The target is a YdhG-like domain-containing protein from Mucilaginibacter.

Target sequence: MSAKKVKFETVDEYISAFPQTIRETLEKVRHTIQKTAPDALETISYQIPAFTYGRVMLYFAAYKNHYSLTIPHPGKVLETFKDELSVYDISKSTIRFPIDHPFPFDLLASISRFRMEECREK

Starting nanobody (VHH) binder, numbered sequentially along the chain: QVQLQESGGGLVQAGGSLRLSCAASGSIFDEFLWTWYRQAPGKQREWVATMISEYITLYASSVEGRFTLSRDNAKNTVYLQMNSLKPEDTAVYYCNLESFDGDYWGQGTQVTVSS

The predicted pose of the binder on its target:
Amino acid sequence: MSAKKVKFETVDEYISAFPQTIRETLEKVRHTIQKTAPDALETISYQIPAFTYGRVMLYFAAYKNHYSLTIPHPGKVLETFKDELSVYDISKSTIRFPIDHPFPFDLLASISRFRMEECREK
Amino acid sequence: QVQLQESGGGLVQAGGSLRLSCAASGSIFDEFLWTWYRQAPGKQREWVATMISEYITLYASSVEGRFTLSRDNAKNTVYLQMNSLKPEDTAVYYCNLESFDGDYWGQGTQVTVSS
């Protein structure tokens, strides 16, 4: 294994690098997106999980104290879901969900469905 | 807007240690990827290490076990602790900060390891 350049190539590899409780939440996030956006392709971009349909639909990741969901421009996710997202820390295209709170899987599903439709449109 | 400044380079004898710092200013978030690259004279720039998150740090095989990345979030600074240095580690070391909105580079800091 000497001289091997180590980078994540799959979402499975990324998720496996975390402690068990974080892995469980990341798998549920992954599954929720797969279920609500079945035509999206799963990949790694910027060394974190991404889903694409023609363009990047969203990225998701875990950090020390939060999970992140990033919705690249252009799009209206943050505007459309502003009331539901008002309790979360948001910067530009990234929504941060505290690890010590229940992850809002139903909201994720709604966002993913909306964003998938945006990516289908031209 | 992000600006990066590397420091901590210098001349050291083989077997010695150095700690490089990369201080970032501007809008810095946990989602940024912190990477060190290095470039020796006449060679292509090579990847050294990346911190994806505080849980996940990746190293080139040539430095694994000798180099350690760490982060001080209060100072917006990443450190590269370089131990058991070899003459082959001689290079200009560059800090890179990658985000969805941009790709930022420092000016580089020279590391010279003498035999």
């Amino acid at each position: 294994m000497s001289a091997k350049k180590v980078k994540f190539e799959t979402v499975d590899e990324y998720i496996s690098a975390f402690p068990q409780t974080i892995r469980e939440t990341l798998e549920k996030v992954r599954h929720t997106i797969q279920k609500t956006a079945p035509d999206a392709l799963e990949t790694i971009s910027y060394q974190i999980p991404a889903f694409t349909y023609g363009r990047v639909m969203l990225y998701f990741a875990a950090y020390k104290n939060h999970y992140s969901l990033t919705i690249p421009h252009p799009g209206k996710v943050l505007e459309t879901f502003k009331d539901e997202l008002s309790v979360y820390d948001i910067s530009k295209s990234t929504i941060r969900f505290p690890i010590d709170h229940p992850f809002p899987f139903d909201l994720l599903a709604s966002i993913s469905r909306f964003r998938m439709e945006e990516c289908r449109e031209k | 807007q992000v600006q990066l400044q590397e420091s901590g380079g210098g001349l050291v004898q083989a077997g010695g240690s150095l700690r490089l710092s990369c201080a970032a200013s501007g809008s810095i978030f946990d989602e940024f990827l912190w990477t060190w690259y290095r470039q020796a004279p006449g060679k292509q720039r090579e990847w050294v290490a990346t911190m994806i998150s505080e849980y996940i740090t990746l190293y080139a095989s040539s430095v694994e076990g000798r180099f350690t990345l760490s982060r001080d979030n209060a100072k917006n600074t990443v450190y590269l602790q370089m131990n058991s240095l070899k003459p082959e580690d001689t290079a200009v070391y560059y800090c890179n900060l990658e985000s969805f909105d941009g790709d930022y580079w420092g000016q580089g800091t020279q590391v010279t390891v003498s035999s």

All structures and outcomes described here are computational predictions, and none has been tested by experiment.

## Trial 1: S53D

S53D is predicted to reduce binding relative to the starting design. The binder's Ser53, in CDR2, rests against Tyr63 in a target loop. With aspartate there, no reliable bound arrangement emerges, so the new contacts cannot be described. A charged carboxylate may be harder to accommodate beside the aromatic ring than a small, neutral hydroxyl. The starting design remains the running best.

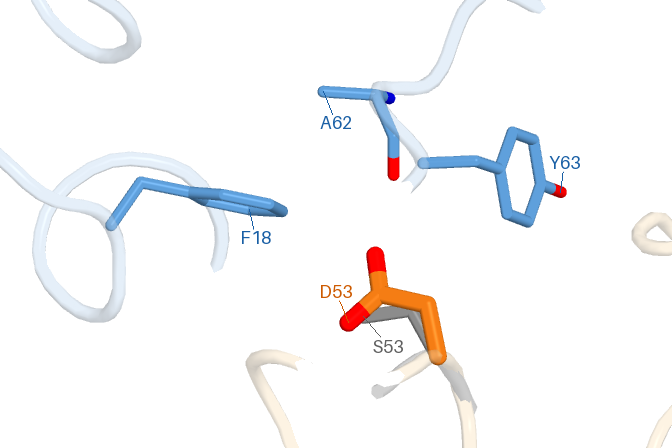
S53D near target Phe18, Ala62 and Tyr63, with the old side chain in gray, the new one in orange and target residues in blue. The close-ups each come from a single predicted structure, whose polar contacts are dashed; the description keeps to bonds found in a majority of the models.

## Trial 2: F100M

If F100M is made, the binder is expected to bind the target about equally well. Phe100, in CDR3, lies against the target's Tyr46, Tyr59 and Thr70. Methionine keeps these contacts and also reaches Pro72, while the binder's Leu33 picks up target Gln47. The site appears to accept a large hydrophobic side chain whether or not it is aromatic, but the added contacts bring no clear benefit. Phe100 is retained.

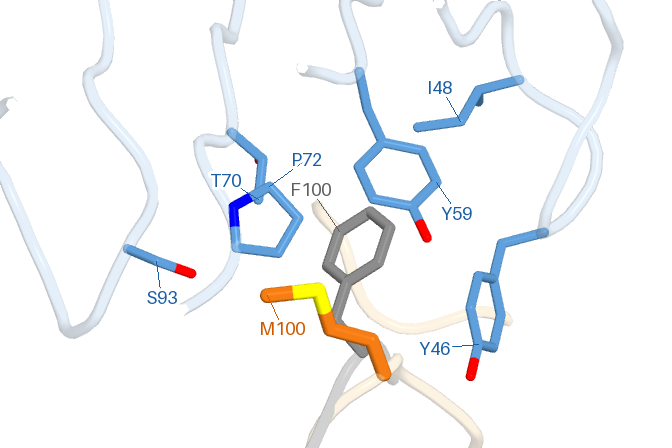
F100M with target Tyr46, Ile48, Tyr59, Thr70, Pro72 and Ser93.

## Trial 3: I52M

The modelled interaction of the I52M variant loses strength against the running best. Ile52, in CDR2, contacts the target's Phe8 and Gln47, whereas the methionine variant cannot be placed on the target with confidence. Both residues are hydrophobic, so shape may be the issue: a long, flexible chain could fit less well than a compact, branched one. The mutation is discarded.

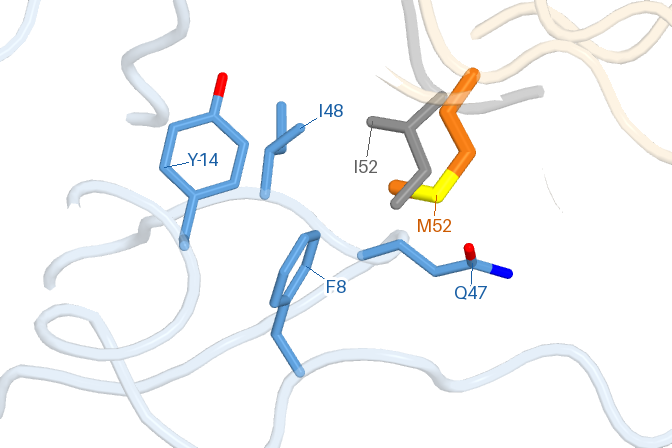
I52M with target Phe8, Tyr14, Gln47 and Ile48.

## Trial 4: I52V and S53N

Computationally, the binder carrying I52V and S53N binds more favorably than the running best. Valine, one carbon smaller than isoleucine, keeps the contact with target Gln47 and gives up Phe8. Asn53 lies against target Tyr63, as serine does. Nearby, the binder's Tyr55 loses its contacts with target Tyr63 and Lys64.

These lost contacts do not explain an improvement, although a smaller branched residue at 52 may let CDR2 settle more comfortably. This trial alone cannot separate the two mutations, and both enter the new running best.

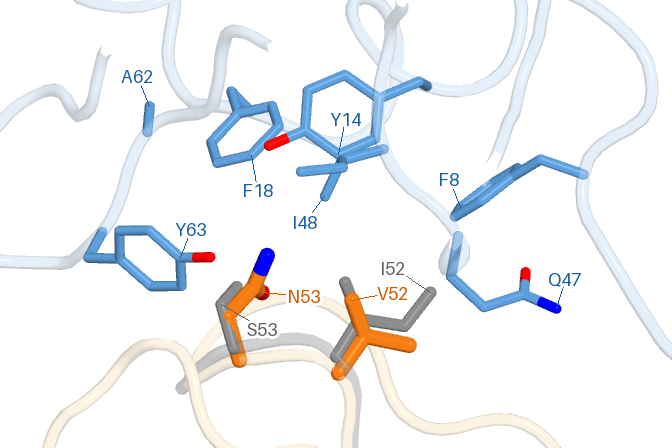
I52V and S53N with target Phe8, Tyr14, Phe18, Gln47, Ile48, Ala62 and Tyr63.

## Trial 5: G102D

With G102D, the predicted interface is likely better than that of the running best. Gly102, in CDR3, has no side chain and makes no persistent contact with the target. Aspartate forms a salt bridge with Lys92 in a target loop. Pairing with this positive charge, at no cost to the existing contacts, is the probable source of the gain. G102D is carried forward.

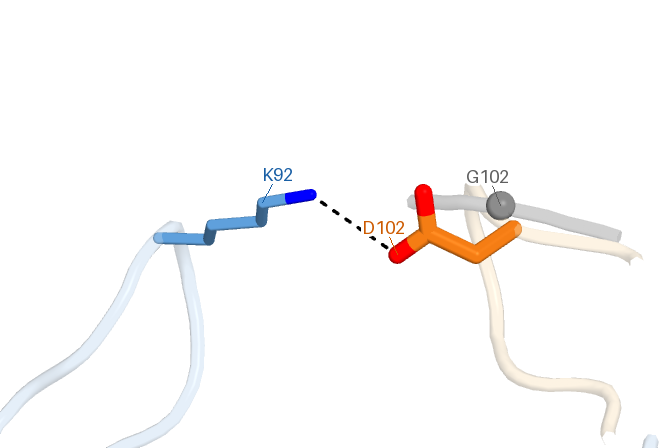
G102D with target Lys92.

## Trial 6: Y55N and D102Y

Together, Y55N and D102Y are predicted to reduce binding. Tyr55, in CDR2, covers a hydrophobic patch formed by the target's Phe18, Pro19 and Ile22, and the small, polar asparagine makes no lasting contact. In CDR3, Tyr102 still touches target Lys92 but cannot form the salt bridge.

Elsewhere, the binder's Asn53 loses Tyr63, and its Ile56 trades Tyr14 and Ala17 for Lys7. New hydrogen bonds from binder Asp101 to target Ser93 evidently do not compensate. Either mutation could account for the decline, and neither is kept.

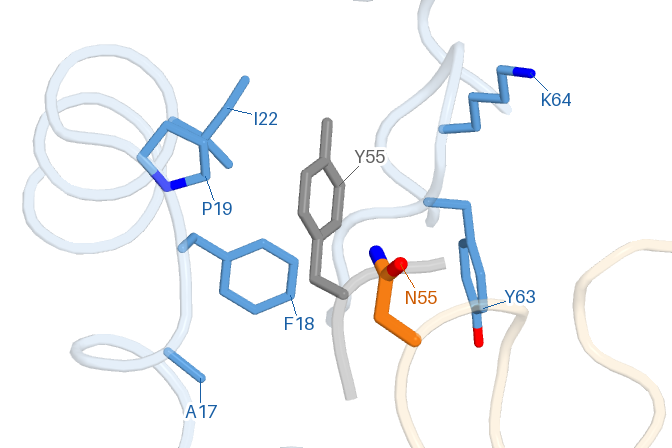
Y55N with target Ala17, Phe18, Pro19, Ile22, Tyr63 and Lys64.

## Trial 7: T57K

If T57K is made, the binder is expected to bind about as well as before. Neither threonine nor lysine at this CDR2 position engages the target steadily, which probably explains why the added length and charge matter little. A contact between the binder's framework Trp47 and target Lys4 disappears without evident cost. Thr57 stays.

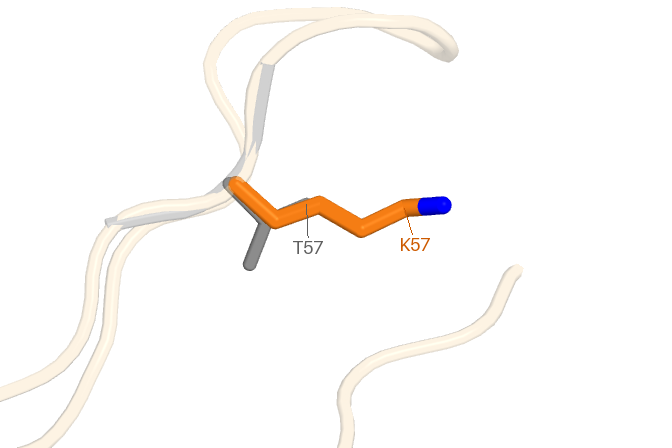
T57K, with no target residue close enough to be drawn.

## Trial 8: Y55E

The interaction computed for the Y55E variant is weaker than that of the running best. Glutamate holds none of the tyrosine's contacts with target Phe18, Pro19 and Ile22. The neighboring binder residue, Ile56, also leaves Tyr14, Ala17 and Phe18, and gains Lys7. A salt bridge from binder Glu64 to target Lys5 and a hydrogen bond from binder Asp101 to target Ser93 appear, but do not make up the loss.

A carboxylate is a poor partner for a nonpolar surface, and the ring at 55 may also help hold Ile56 in place. Tyr55 is retained.

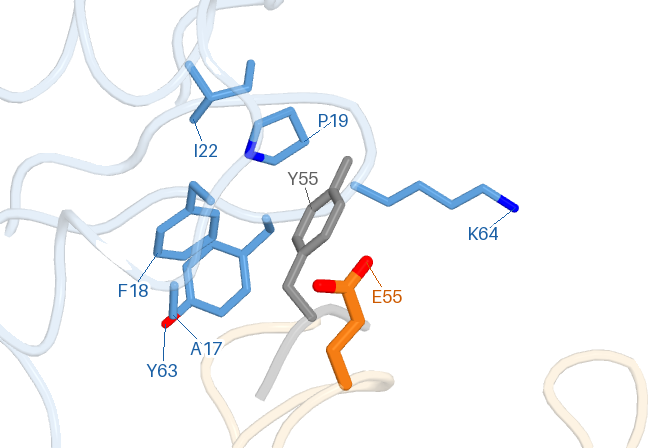
Y55E with target Ala17, Phe18, Pro19, Ile22, Tyr63 and Lys64.

## Trial 9: N53S

Computationally, the binder carrying N53S binds comparably to the running best. In the current design, Asn53 touches target Phe18 and Tyr63, and the restored serine touches only Tyr63. The binder's Phe29 gains Lys92, and its Leu58 gains Gln47. Either small, neutral residue seems to suit position 53. This suggests that the gain in trial 4 owes more to I52V, although the present comparison also includes Asp102. Asn53 remains.

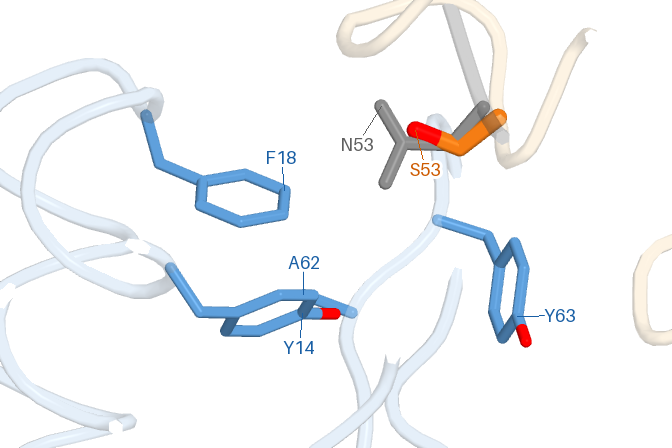
N53S with target Tyr14, Phe18, Ala62 and Tyr63.

## Trial 10: F29M

With F29M, the predicted interface is likely on a par with that of the running best. Phe29, in CDR1, lies against the target's Ser91 and Arg96, which methionine only grazes. Meanwhile, binder Glu54 gains a hydrogen bond to the backbone of target Lys64, and binder Glu98 gains a salt bridge with target Lys5. Either the ring contributes little or these polar contacts offset its loss. The mutation is not adopted.

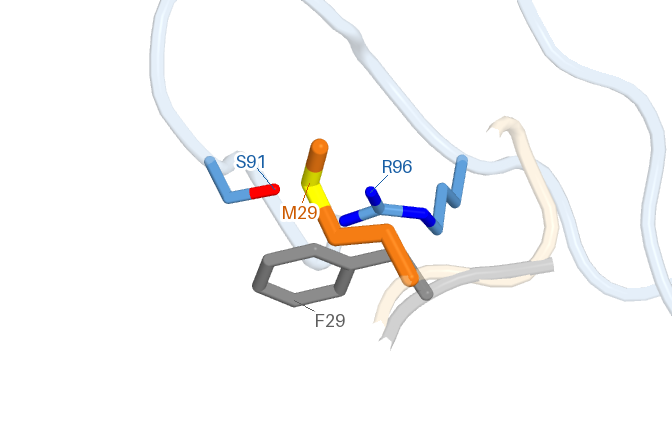
F29M with target Ser91 and Arg96.

## Trial 11: N53Y

N53Y is predicted to reduce binding greatly. Asn53 fits against target Phe18 and Tyr63, but the tyrosine variant yields no dependable model of the complex. A bulky ring probably lacks room between these aromatic residues. Taken with the serine and aspartate results, this points to a position that favors side chains that are both small and uncharged. Asn53 is kept.

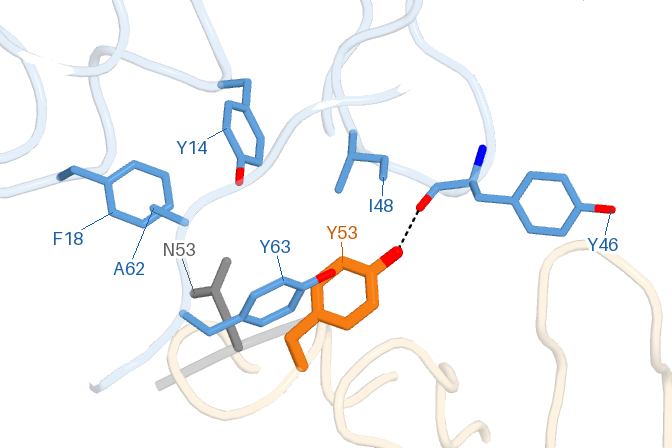
N53Y with target Tyr14, Phe18, Tyr46, Ile48, Ala62 and Tyr63.

## Trial 12: Y55R

If Y55R is made, the binder is expected to bind the target far worse. Arginine still reaches target Phe18 and Pro19 but loses Ile22, and the binder's Ile56 loses Tyr14. Binder Leu33 gains a contact with Tyr46, and binder Asp101 gains a hydrogen bond to Ser93.

The contacts alone do not explain why arginine fares worse than glutamate, which leaves the patch entirely. Holding a positive charge against a hydrophobic surface, near target Lys64, may carry an additional penalty. The running best is unchanged.

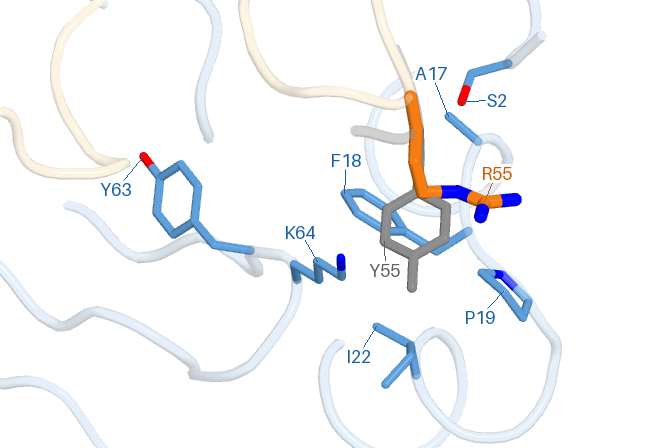
Y55R with target Ser2, Ala17, Phe18, Pro19, Ile22, Tyr63 and Lys64.

## Trial 13: Y55L

The modelled interaction of the Y55L variant loses strength against the running best. Leucine keeps target Phe18 but reaches neither Pro19 nor Ile22, and the binder shifts on the target. Its Leu33 gains Tyr46, its Asn53 forms a hydrogen bond to the backbone of Ala62, and its Trp47 loses Lys4. Hydrophobic character alone thus seems insufficient at 55, where the length and flat face of tyrosine probably allow it to span the patch. Tyr55 stays.

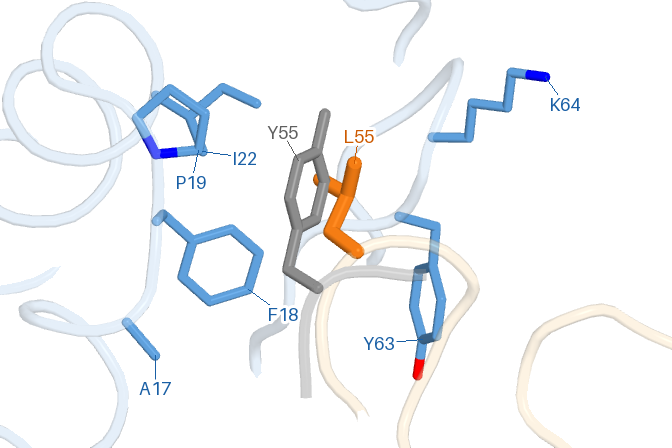
Y55L with target Ala17, Phe18, Pro19, Ile22, Tyr63 and Lys64.

## Trial 14: I56Y

Computationally, the binder carrying I56Y binds less favorably than the running best. Ile56, in CDR2, nestles among the target's Phe8, Tyr14, Ala17 and Phe18. Tyrosine keeps only Phe8 and adds Lys7, suggesting that the ring is too large for this hydrophobic site. The binder's Tyr55 also loses Ile22, and its Glu31 loses a hydrogen bond to Ser68.

Several polar contacts form: the binder's Tyr59 backbone and Glu64 engage target Lys5, and its Asp101 engages target Ser93. They apparently cannot replace the lost interactions, and Ile56 is retained.

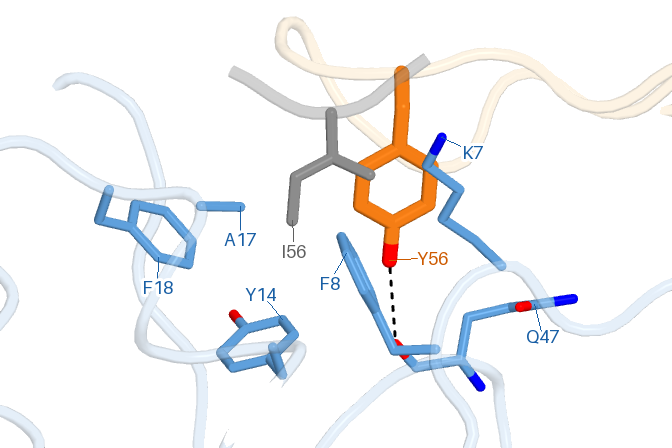
I56Y with target Lys7, Phe8, Tyr14, Ala17, Phe18 and Gln47.

## Trial 15: D30L

With D30L, the predicted interface is likely worse than that of the running best. Asp30, in CDR1, contacts target Tyr63 and His66, and leucine does the same. However, the adjacent binder residue, Glu31, loses its hydrogen bond to Ser68 on a target strand, while binder Glu54 gains one to the backbone of Lys64. Aspartate may help position Glu31, or simply suit the polar surroundings of His66 better. The mutation is discarded.

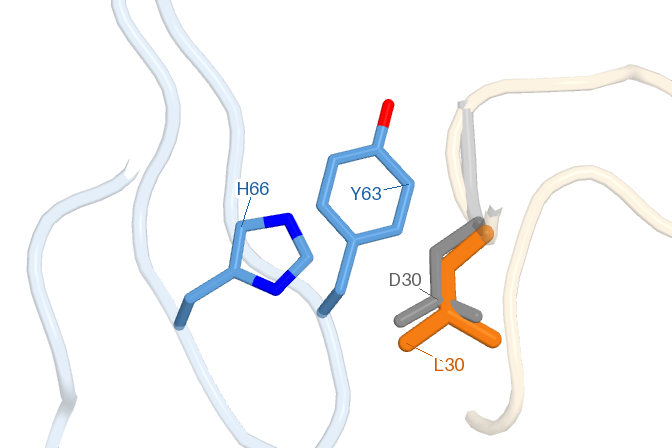
D30L with target Tyr63 and His66.

## Trial 16: S99G

S99G is predicted to enhance binding. Position 99, in CDR3, makes only marginal contact with target Tyr46 as either serine or glycine. The changes occur elsewhere: binder Phe29 exchanges Arg96 for Lys92, and binder Glu54 gains a hydrogen bond to the backbone of Lys64. That bond also appears with F29M and D30L, so it does not by itself explain the gain. Glycine's backbone freedom may help CDR3 seat Phe100 and Asp102. S99G is carried forward.

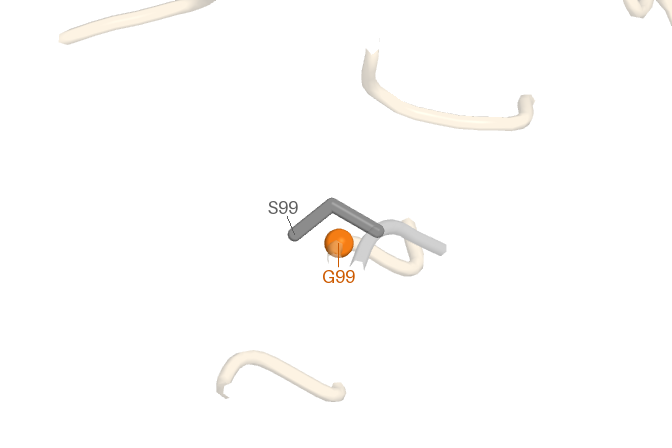
S99G, with no target residue near enough to be shown.

## Final design

The best design overall carries I52V, S53N, S99G and G102D. It is predicted to bind far better than the starting design, and its interface is modelled with confidence.

Final sequence: QVQLQESGGGLVQAGGSLRLSCAASGSIFDEFLWTWYRQAPGKQREWVATMVNEYITLYASSVEGRFTLSRDNAKNTVYLQMNSLKPEDTAVYYCNLEGFDDDYWGQGTQVTVSS

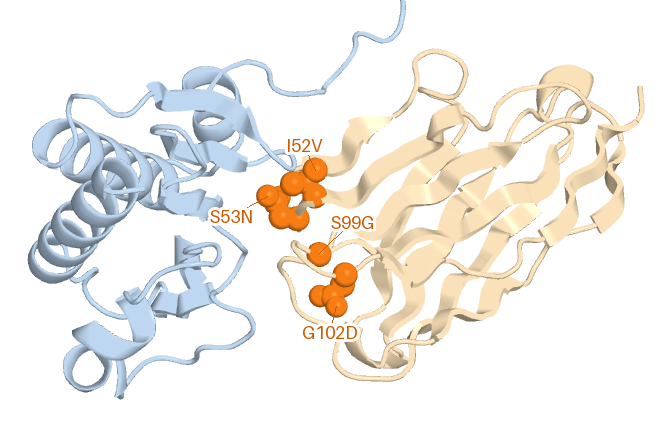
The whole final complex, with the target in pale blue, the binder in pale orange and side chains that differ from the start as orange spheres.

## What the target favors

The predictions favor closely fitted hydrophobic contacts from CDR2. Binder Tyr55 spans target Phe18, Pro19 and Ile22, and outperforms charged and aliphatic replacements. Binder Ile56 fills the site lined by Phe8, Tyr14, Ala17 and Phe18. Beside them, position 52 does best with a compact valine against Gln47, and position 53 with a small, neutral serine or asparagine against Tyr63.

In CDR3, the models favor glycine at 99, an aspartate at 102 to pair with target Lys92, and a large hydrophobic residue at 100 against Tyr46, Tyr59 and Thr70. In CDR1, Asp30 is preferred to leucine. Binder Glu31 hydrogen-bonds to target His66 and Ser68 and forms a salt bridge with Arg96, so it appears worth preserving, although it is never mutated here. Positions 29 and 57 each tolerate the one substitution tried.

The predictions disfavor methionine at 52, aspartate or a bulky ring at 53, loss of the ring at 55 (especially to arginine) and tyrosine at 56. Polar contacts gained elsewhere do not rescue any variant that loosens the hold of Tyr55 and Ile56 on the target's hydrophobic patch.